# Side-chain variants of a minibinder against a DUF4280 protein

The target was a DUF4280 domain-containing protein from Flavobacteriales, possibly a single domain of it. The site consisted almost entirely of loops, mixing prolines and other nonpolar residues with polar groups.

Target sequence: MPQKITDTAQLSCNQGTTPSNLSVTSQNFSTAEGKYIATEQDKQANTNIKPFGQCKLKPTSGGYLPCIPAPTVWQKTTEKDTINNYKILTEDSFCMCGTGGKIEVADKGHGEKHEIKQ

Starting 80-residue helical minibinder: SRSKVKAFFENFEQMMLLAESLIEVGKLTPEPLTEERLNKAVEYFRAWAEVQGGEDFSEEEFRRAFREAYAELIRRRAQQ

None of these binders was made or assayed, and all structures and outcomes are predictions. Each mutant was built from and compared with the current lead, meaning the best design so far.

## p.Trp48Val

Binder Trp48, in helix 3, lay against target Pro51 and Pro66 and hydrogen-bonded to the Gly53 backbone. With valine there, predicted affinity decreased, and the starting design stayed. The mutant could not be placed reliably, but valine lacks both the broad indole ring and its NH donor, which probably explains the loss.

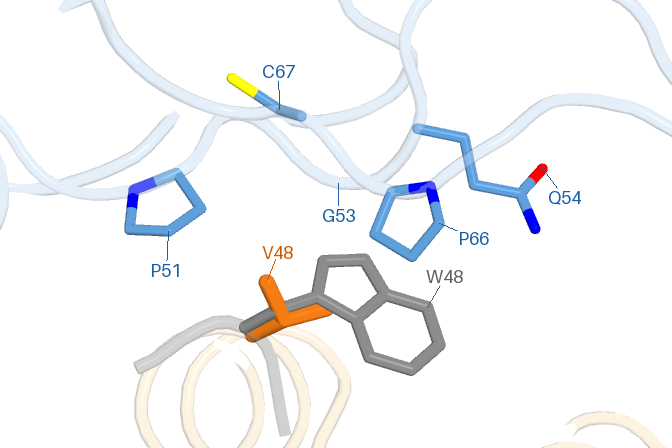
Binder p.Trp48Val near target Pro51, Gly53 and Pro66, with the old side chain gray, the new one orange and target residues blue. The close-ups each come from a single predicted structure, whose polar contacts are dashed; the text counts only contacts that most of the models share.

## p.Leu18Lys

Binder Leu18, in helix 2, touched target Ile68. The lysine mutant was far inferior by the score and was dropped. Its pose was uncertain, though putting a charge against nonpolar isoleucine was a likely cost.

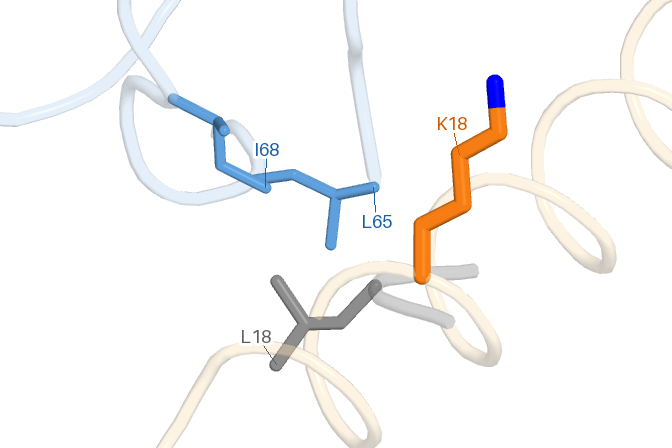
Binder p.Leu18Lys beside target Leu65 and Ile68.

## p.Leu17Phe, p.Ser21Leu and p.Trp48Leu

In helix 2, binder Leu17 rested on target Thr60 and Leu65, while Ser21 grazed target Lys58, Leu65 and Ile68. Both changed along with the proline-facing Trp48. Predicted binding was greatly reduced, and the set was discarded. No dependable pose emerged, and although losing tryptophan was a plausible contributor, the three effects could not be separated.

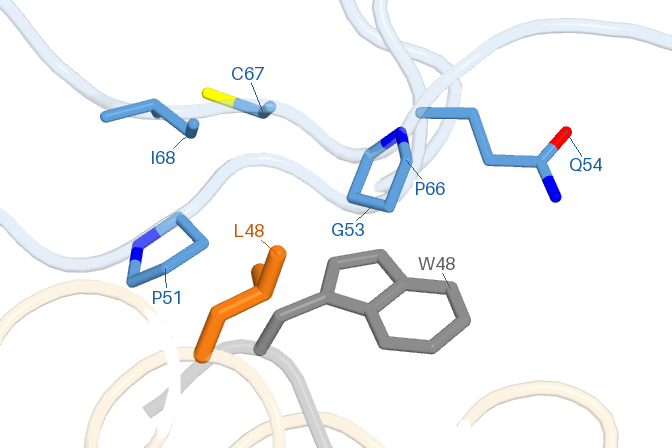
Binder p.Trp48Leu with target Pro51, Gly53, Pro66 and Ile68.

## p.Trp48Lys

Lysine next replaced the binder tryptophan that spanned target Pro51 and Pro66. By the model, this mutant was much less likely to bind, and it was rejected. Its placement was unresolved. Lysine can donate hydrogen bonds, but a flexible, charged chain presumably substitutes poorly for a flat ring against prolines.

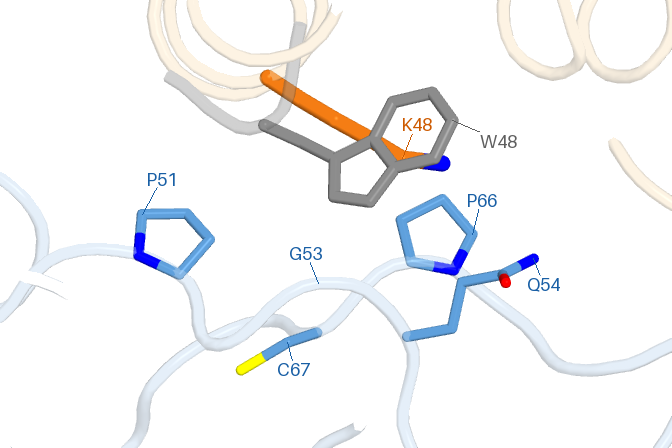
Binder p.Trp48Lys, overlaid on the earlier design's pose, near target Pro51, Gly53 and Pro66.

## p.Glu13Ser

Binder Glu13, in helix 2, hydrogen-bonded to target Ser61. Shortening it to serine left predicted binding essentially unchanged, so the current lead stood. Ser13 had no persistent partner, while binder Lys27 gained contact with target Ala70. The original bond seemed dispensable, as polar contacts that compete with water often are.

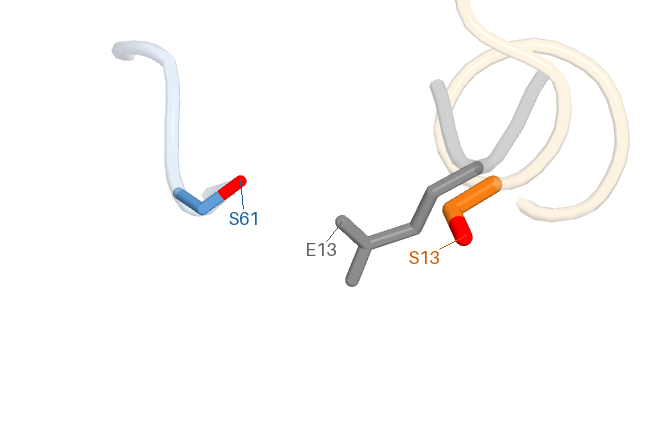
Binder p.Glu13Ser and target Ser61.

## p.Val51Gln

Binder Val51, in helix 3, sat against target Pro51. With glutamine, predicted affinity increased greatly, and this mutant became the current lead.

Gln51 kept the proline contact and added hydrogen bonds to the backbone of target Pro51 and Gly53. Binder Tyr44 also gained packing against target Ala45 and Pro69. Loops often leave backbone groups unpaired, and glutamine probably had the reach and the amide needed to satisfy them.

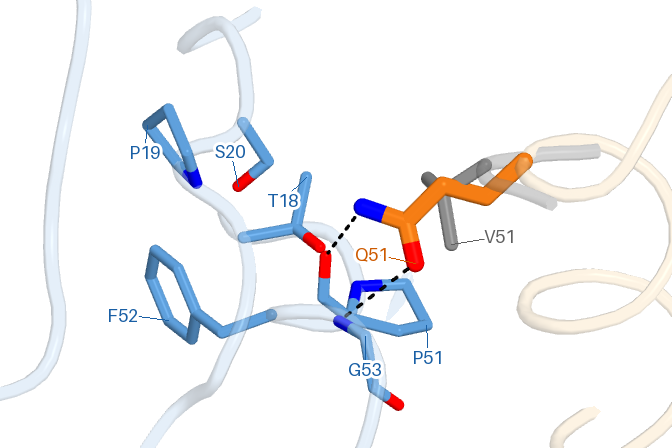
Binder p.Val51Gln among target Pro19, Pro51, Phe52 and Gly53.

## p.Ser21Gln

Binder Ser21 only skimmed target Lys58, Leu65 and Ile68. Lengthening it to glutamine gave a mutant that was inferior by the score and was not adopted.

Gln21 packed against those same residues and hydrogen-bonded to target Lys58 and Thr99. Binder Gln51 also reached target Phe52 and the Pro19 backbone, but binder Tyr44 lost target Ala45 and Pro69. That loss may have outweighed the gains, although the contacts did not settle the cause.

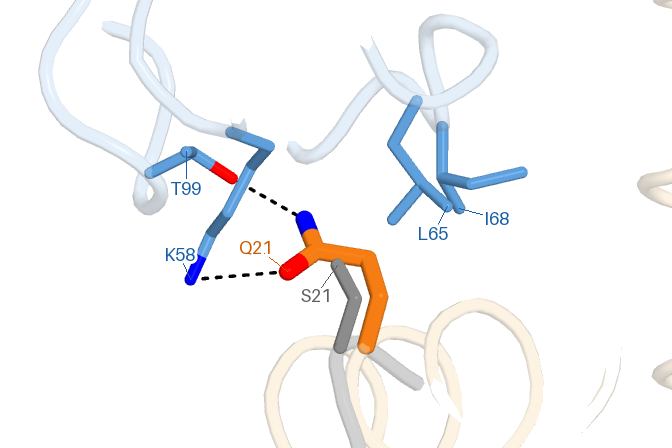
Binder p.Ser21Gln facing target Lys58, Leu65, Ile68 and Thr99.

## p.Leu22Phe

Binder Leu22, in helix 2, leaned on target Ile68. Phenylalanine sharply reduced predicted binding, so leucine stayed. The ring still touched Ile68, leaving no lost partner to explain the result. Its bulk or flat shape may have fitted poorly.

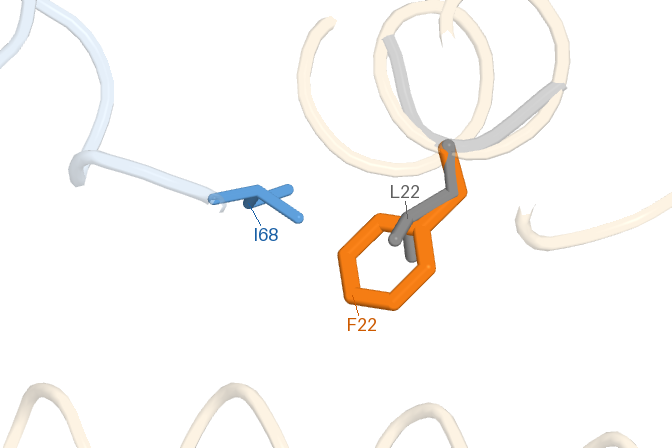
Binder p.Leu22Phe next to target Ile68.

## p.Glu13Lys, p.Leu17His and p.Trp48Val

In the current lead, binder Glu13 bonded to target Ser61, Leu17 touched target Thr60, and Trp48 covered target Pro51, Gly53 and Pro66. Replacing all three caused a large decrease in predicted affinity, and none was kept. The complex was uncertain. Valine at 48 had already been unfavorable alone and probably contributed again.

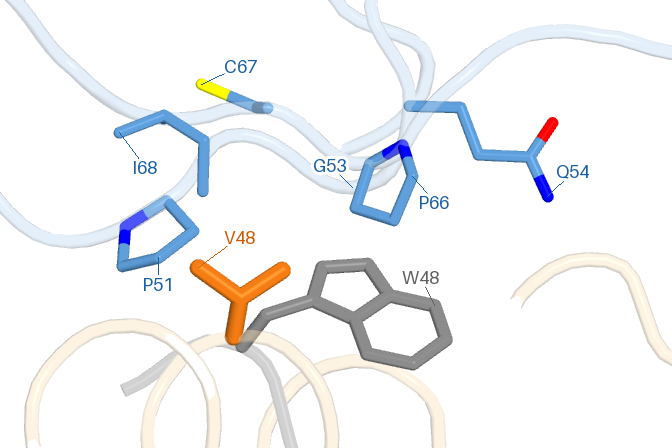
Binder p.Trp48Val near target Pro51, Gly53, Pro66 and Ile68.

## p.Glu13Met, p.Leu22Tyr and p.Tyr44Phe

Binder Tyr44, in helix 3, contacted target Ala45, Asn46, Ile68 and Pro69. It changed together with Glu13 and Leu22, the partners of target Ser61 and Ile68. The mutant was far inferior by the score and was set aside without a trustworthy pose. Another aromatic ring at 22 was a reasonable suspect, so this did not show whether the Tyr44 hydroxyl mattered.

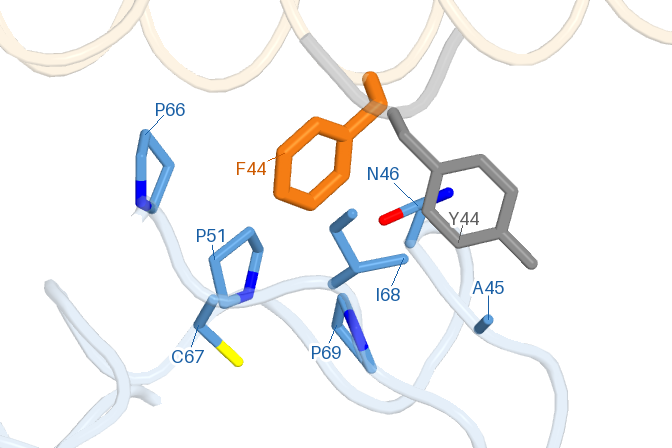
Binder p.Tyr44Phe, superimposed on the earlier design's pose, with target Ala45, Asn46, Ile68 and Pro69.

## p.Leu18Met, p.Leu22Phe and p.Tyr44Glu

Binder Leu18, Leu22 and Tyr44 all converged on target Ile68. Mutating them together made binding much less likely, by the model, and the current lead held. No clear binding mode was found. The set repeated the unfavorable Phe22 and put a charge beside a largely nonpolar patch, and either could have hurt.

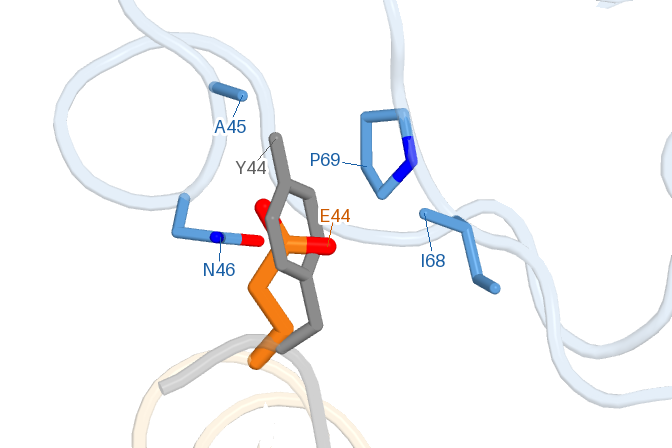
Binder p.Tyr44Glu, placed on the earlier design's pose, beside target Ala45, Asn46, Ile68 and Pro69.

## p.Glu13Phe, p.Tyr44Ile and p.Ala47Met

Binder Ala47 nestled against target Asn46 and Pro51, one helical turn from Tyr44 and its patch around target Ile68. Both were replaced, as was Glu13, the partner of target Ser61. Predicted affinity decreased steeply, and the mutant was dropped. With no reliable structure, crowding at 47 and lost aromatic packing at 44 remained only possibilities.

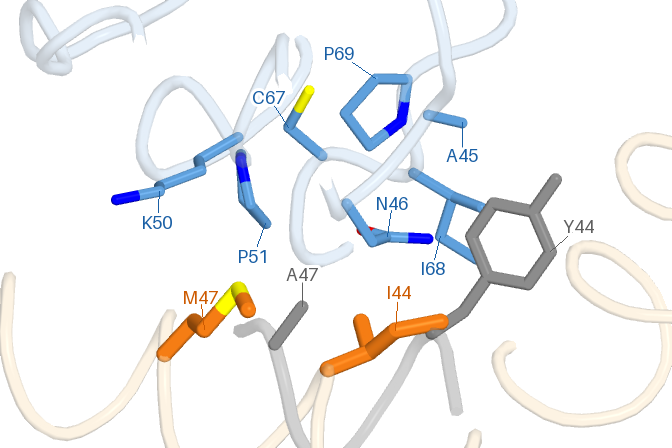
Binder p.Tyr44Ile and p.Ala47Met near target Asn46, Pro51, Ile68 and Pro69.

## p.Val25Leu

Binder Val25, in helix 2, touched target Ala70. The leucine mutant was about level by the score, so valine was retained. Leu25 reached target Ile68 and Gly98 as well as Ala70, suggesting room for a larger side chain but little reward for it.

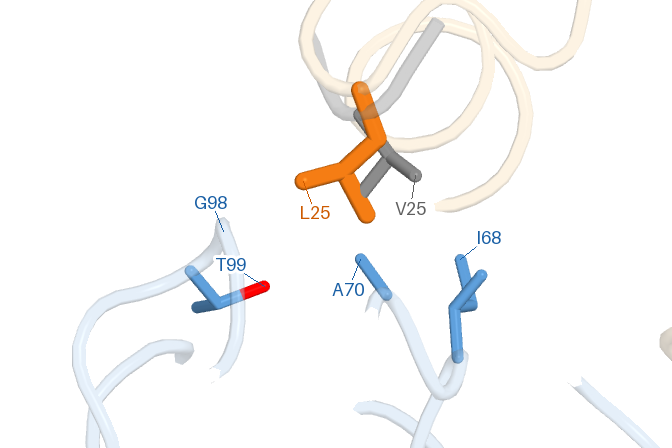
Binder p.Val25Leu with target Ile68, Ala70, Gly98 and Thr99.

## p.Glu43Ser, p.Ala47Val and p.Trp48Phe

Along binder helix 3, Glu43 hydrogen-bonded to target Asn46, Ala47 touched target Asn46 and Pro51, and Trp48 met target Pro51, Gly53 and Pro66. The triple mutant had much reduced predicted binding and was not kept.

Ser43 scarcely reached target Asn46, and Val47 retained only target Pro51. Phe48 contacted target Gly53, Gln54 and Pro66, losing Pro51 and the backbone hydrogen bond. Several losses probably added up, with no single mutation isolated.

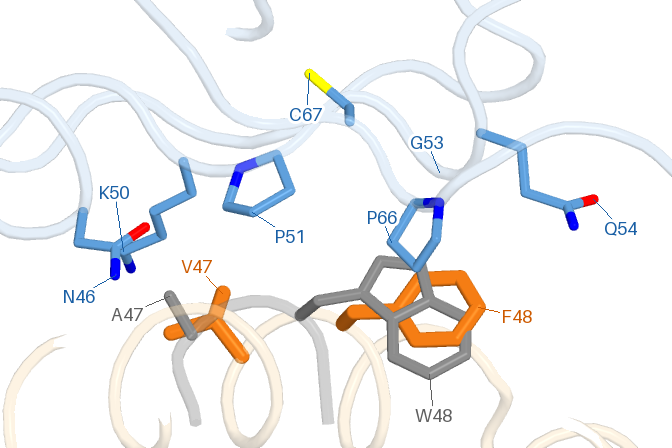
Binder p.Trp48Phe and p.Ala47Val among target Asn46, Pro51, Gly53, Gln54 and Pro66.

## p.Tyr44Met

This time binder Tyr44, which spread across target Ala45, Asn46, Ile68 and Pro69, changed alone. By the score, methionine was far inferior, and tyrosine stayed. Met44 made only a glancing contact with target Asn46. A broad, rigid ring apparently bridged these loops in a way that a slender hydrophobic chain could not.

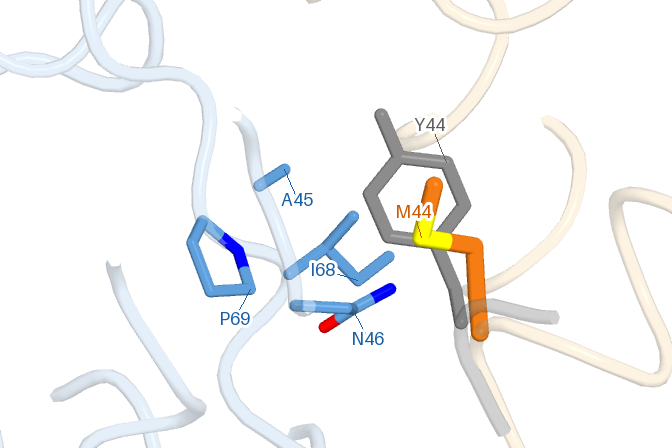
Binder p.Tyr44Met beside target Ala45, Asn46, Ile68 and Pro69.

## p.Ser21Tyr, p.Glu24Trp and p.Val25Glu

In binder helix 2, Ser21 brushed target Lys58, Leu65 and Ile68, Glu24 formed a salt bridge with that lysine, and Val25 touched target Ala70. Predicted affinity decreased when all three changed, leaving the current lead in place.

Tyr21 packed against serine's former neighbors and hydrogen-bonded to target Thr99. Glu25 took over the salt bridge, while Trp24 found no lasting contact. As with p.Ser21Gln, binder Tyr44 lost target Ala45 and Pro69, hinting that bulk at 21 shifted the fit in this background.

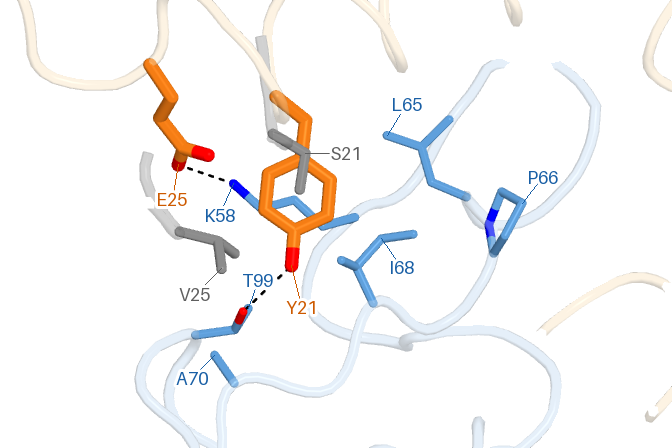
Binder p.Ser21Tyr and p.Val25Glu facing target Lys58, Leu65, Ile68, Ala70 and Thr99.

## p.Lys27Ile

Binder Lys27, in the loop after helix 2, had no consistent target contact. Isoleucine improved predicted binding and joined Gln51 in the current lead. Ile27 only lightly touched target Ile68 and Pro69, so direct packing explained little. Removing a charge near that nonpolar patch, or steadying the binder loop, may have helped.

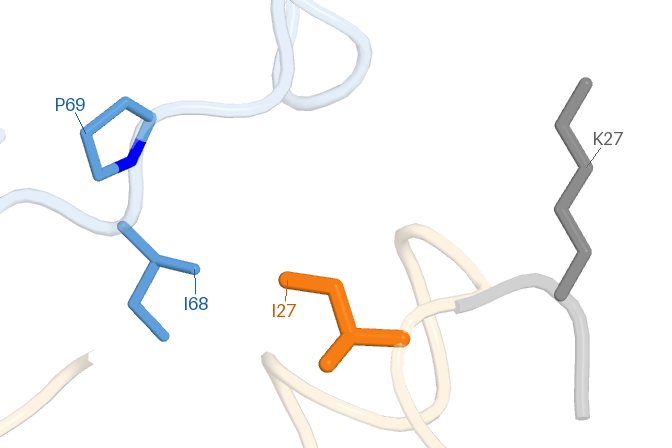
Binder p.Lys27Ile near target Ile68 and Pro69, with the old binder overlaid on the new pose.

## p.Gln14Asp, p.Leu18Phe and p.Ser21Gln

On one face of binder helix 2, Gln14 grazed target Thr60, Gly62 and Leu65, Leu18 rested on target Ile68, and Ser21 skimmed target Lys58, Leu65 and Ile68. The triple mutant was superior by the score, and all three mutations were carried forward.

Asp14 packed against target Thr60 and hydrogen-bonded to the backbone and side chain of target Ser61, which also gained a bond from binder Asn11. Phe18 spanned target Leu65 and Ile68. Gln21 again packed closely and bonded to target Lys58 and Thr99.

Aspartate suits exposed backbone NH groups, and phenylalanine can cover neighboring hydrophobic residues, but neither could be credited alone. Since Gln21 had been unfavorable by itself, either its new surroundings changed its effect or the other mutations outweighed its cost.

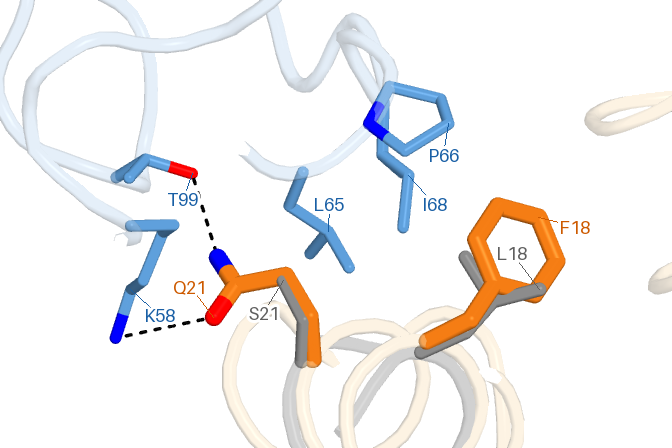
Binder p.Ser21Gln and p.Leu18Phe with target Lys58, Leu65, Ile68 and Thr99.

## p.Phe8Ile, p.Glu43Gln and p.Ala47Gly

Binder Phe8, in helix 1, touched target Pro66, while Glu43 bonded to target Asn46 and Ala47 sat against target Asn46 and Pro51. The model rated this mutant much less likely to bind, and it was rejected.

Ile8 kept its contact, but Gln43 and Gly47 disengaged, and binder Asn11 and Asp14 lost their bonds to target Ser61. New contacts from helix 2 to target Leu65 and Pro66 evidently did not compensate. Glycine may also have loosened helix 3.

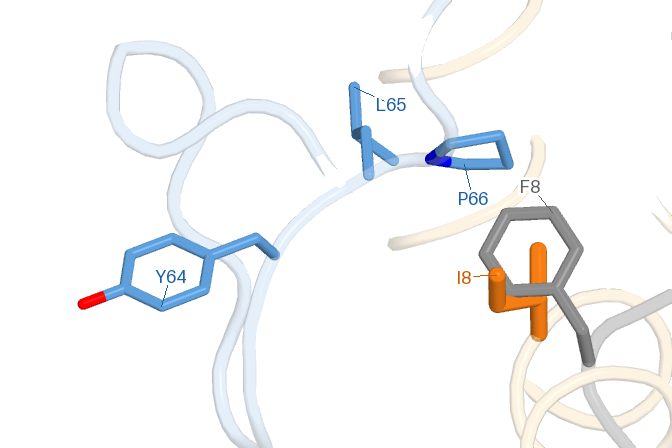
Binder p.Phe8Ile beside target Tyr64, Leu65 and Pro66.

## What this target wants from a binder

The best design carried p.Gln14Asp, p.Leu18Phe, p.Ser21Gln, p.Lys27Ile and p.Val51Gln. It was far superior to the start by the score, with a confidently predicted interface.

Final sequence: SRSKVKAFFENFEDMMLFAEQLIEVGILTPEPLTEERLNKAVEYFRAWAEQQGGEDFSEEEFRRAFREAYAELIRRRAQQ

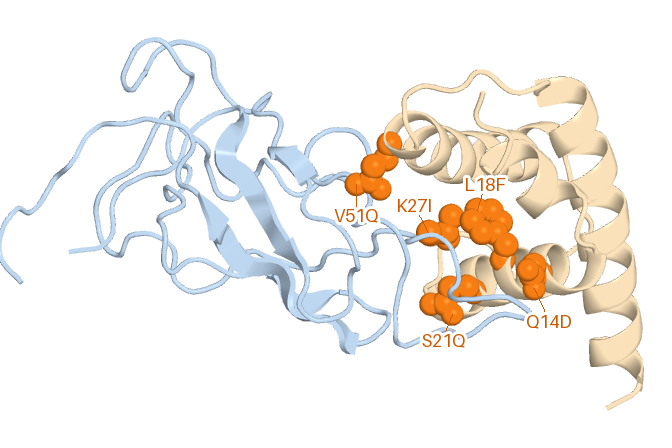
The final complex, with the target pale blue, the binder pale orange and side chains that differ from the start as orange spheres.

On binder helix 3, the predictions favored aromatic packing combined with hydrogen bonds to loop backbone. Tyr44 bridged target Ala45, Asn46, Ile68 and Pro69, Trp48 covered target Pro51 and Pro66, and both Trp48 and Gln51 bonded to target Gly53. Glu43 and the small Ala47 supported target Asn46, though neither was varied alone.

On helix 2, they favored nonpolar residues at 18 and 22 around target Ile68, with leucine at 22. Asp14, Phe18 and Gln21 were favored as a set, as was isoleucine on its own at loop position 27. Serine at 13 and leucine at 25 made little difference.

The predictions argued against lysine at binder position 18, phenylalanine at 22, and giving up the rings at 44 or 48. Extra contacts alone did not ensure higher predicted affinity, particularly when Tyr44 lost some of its packing.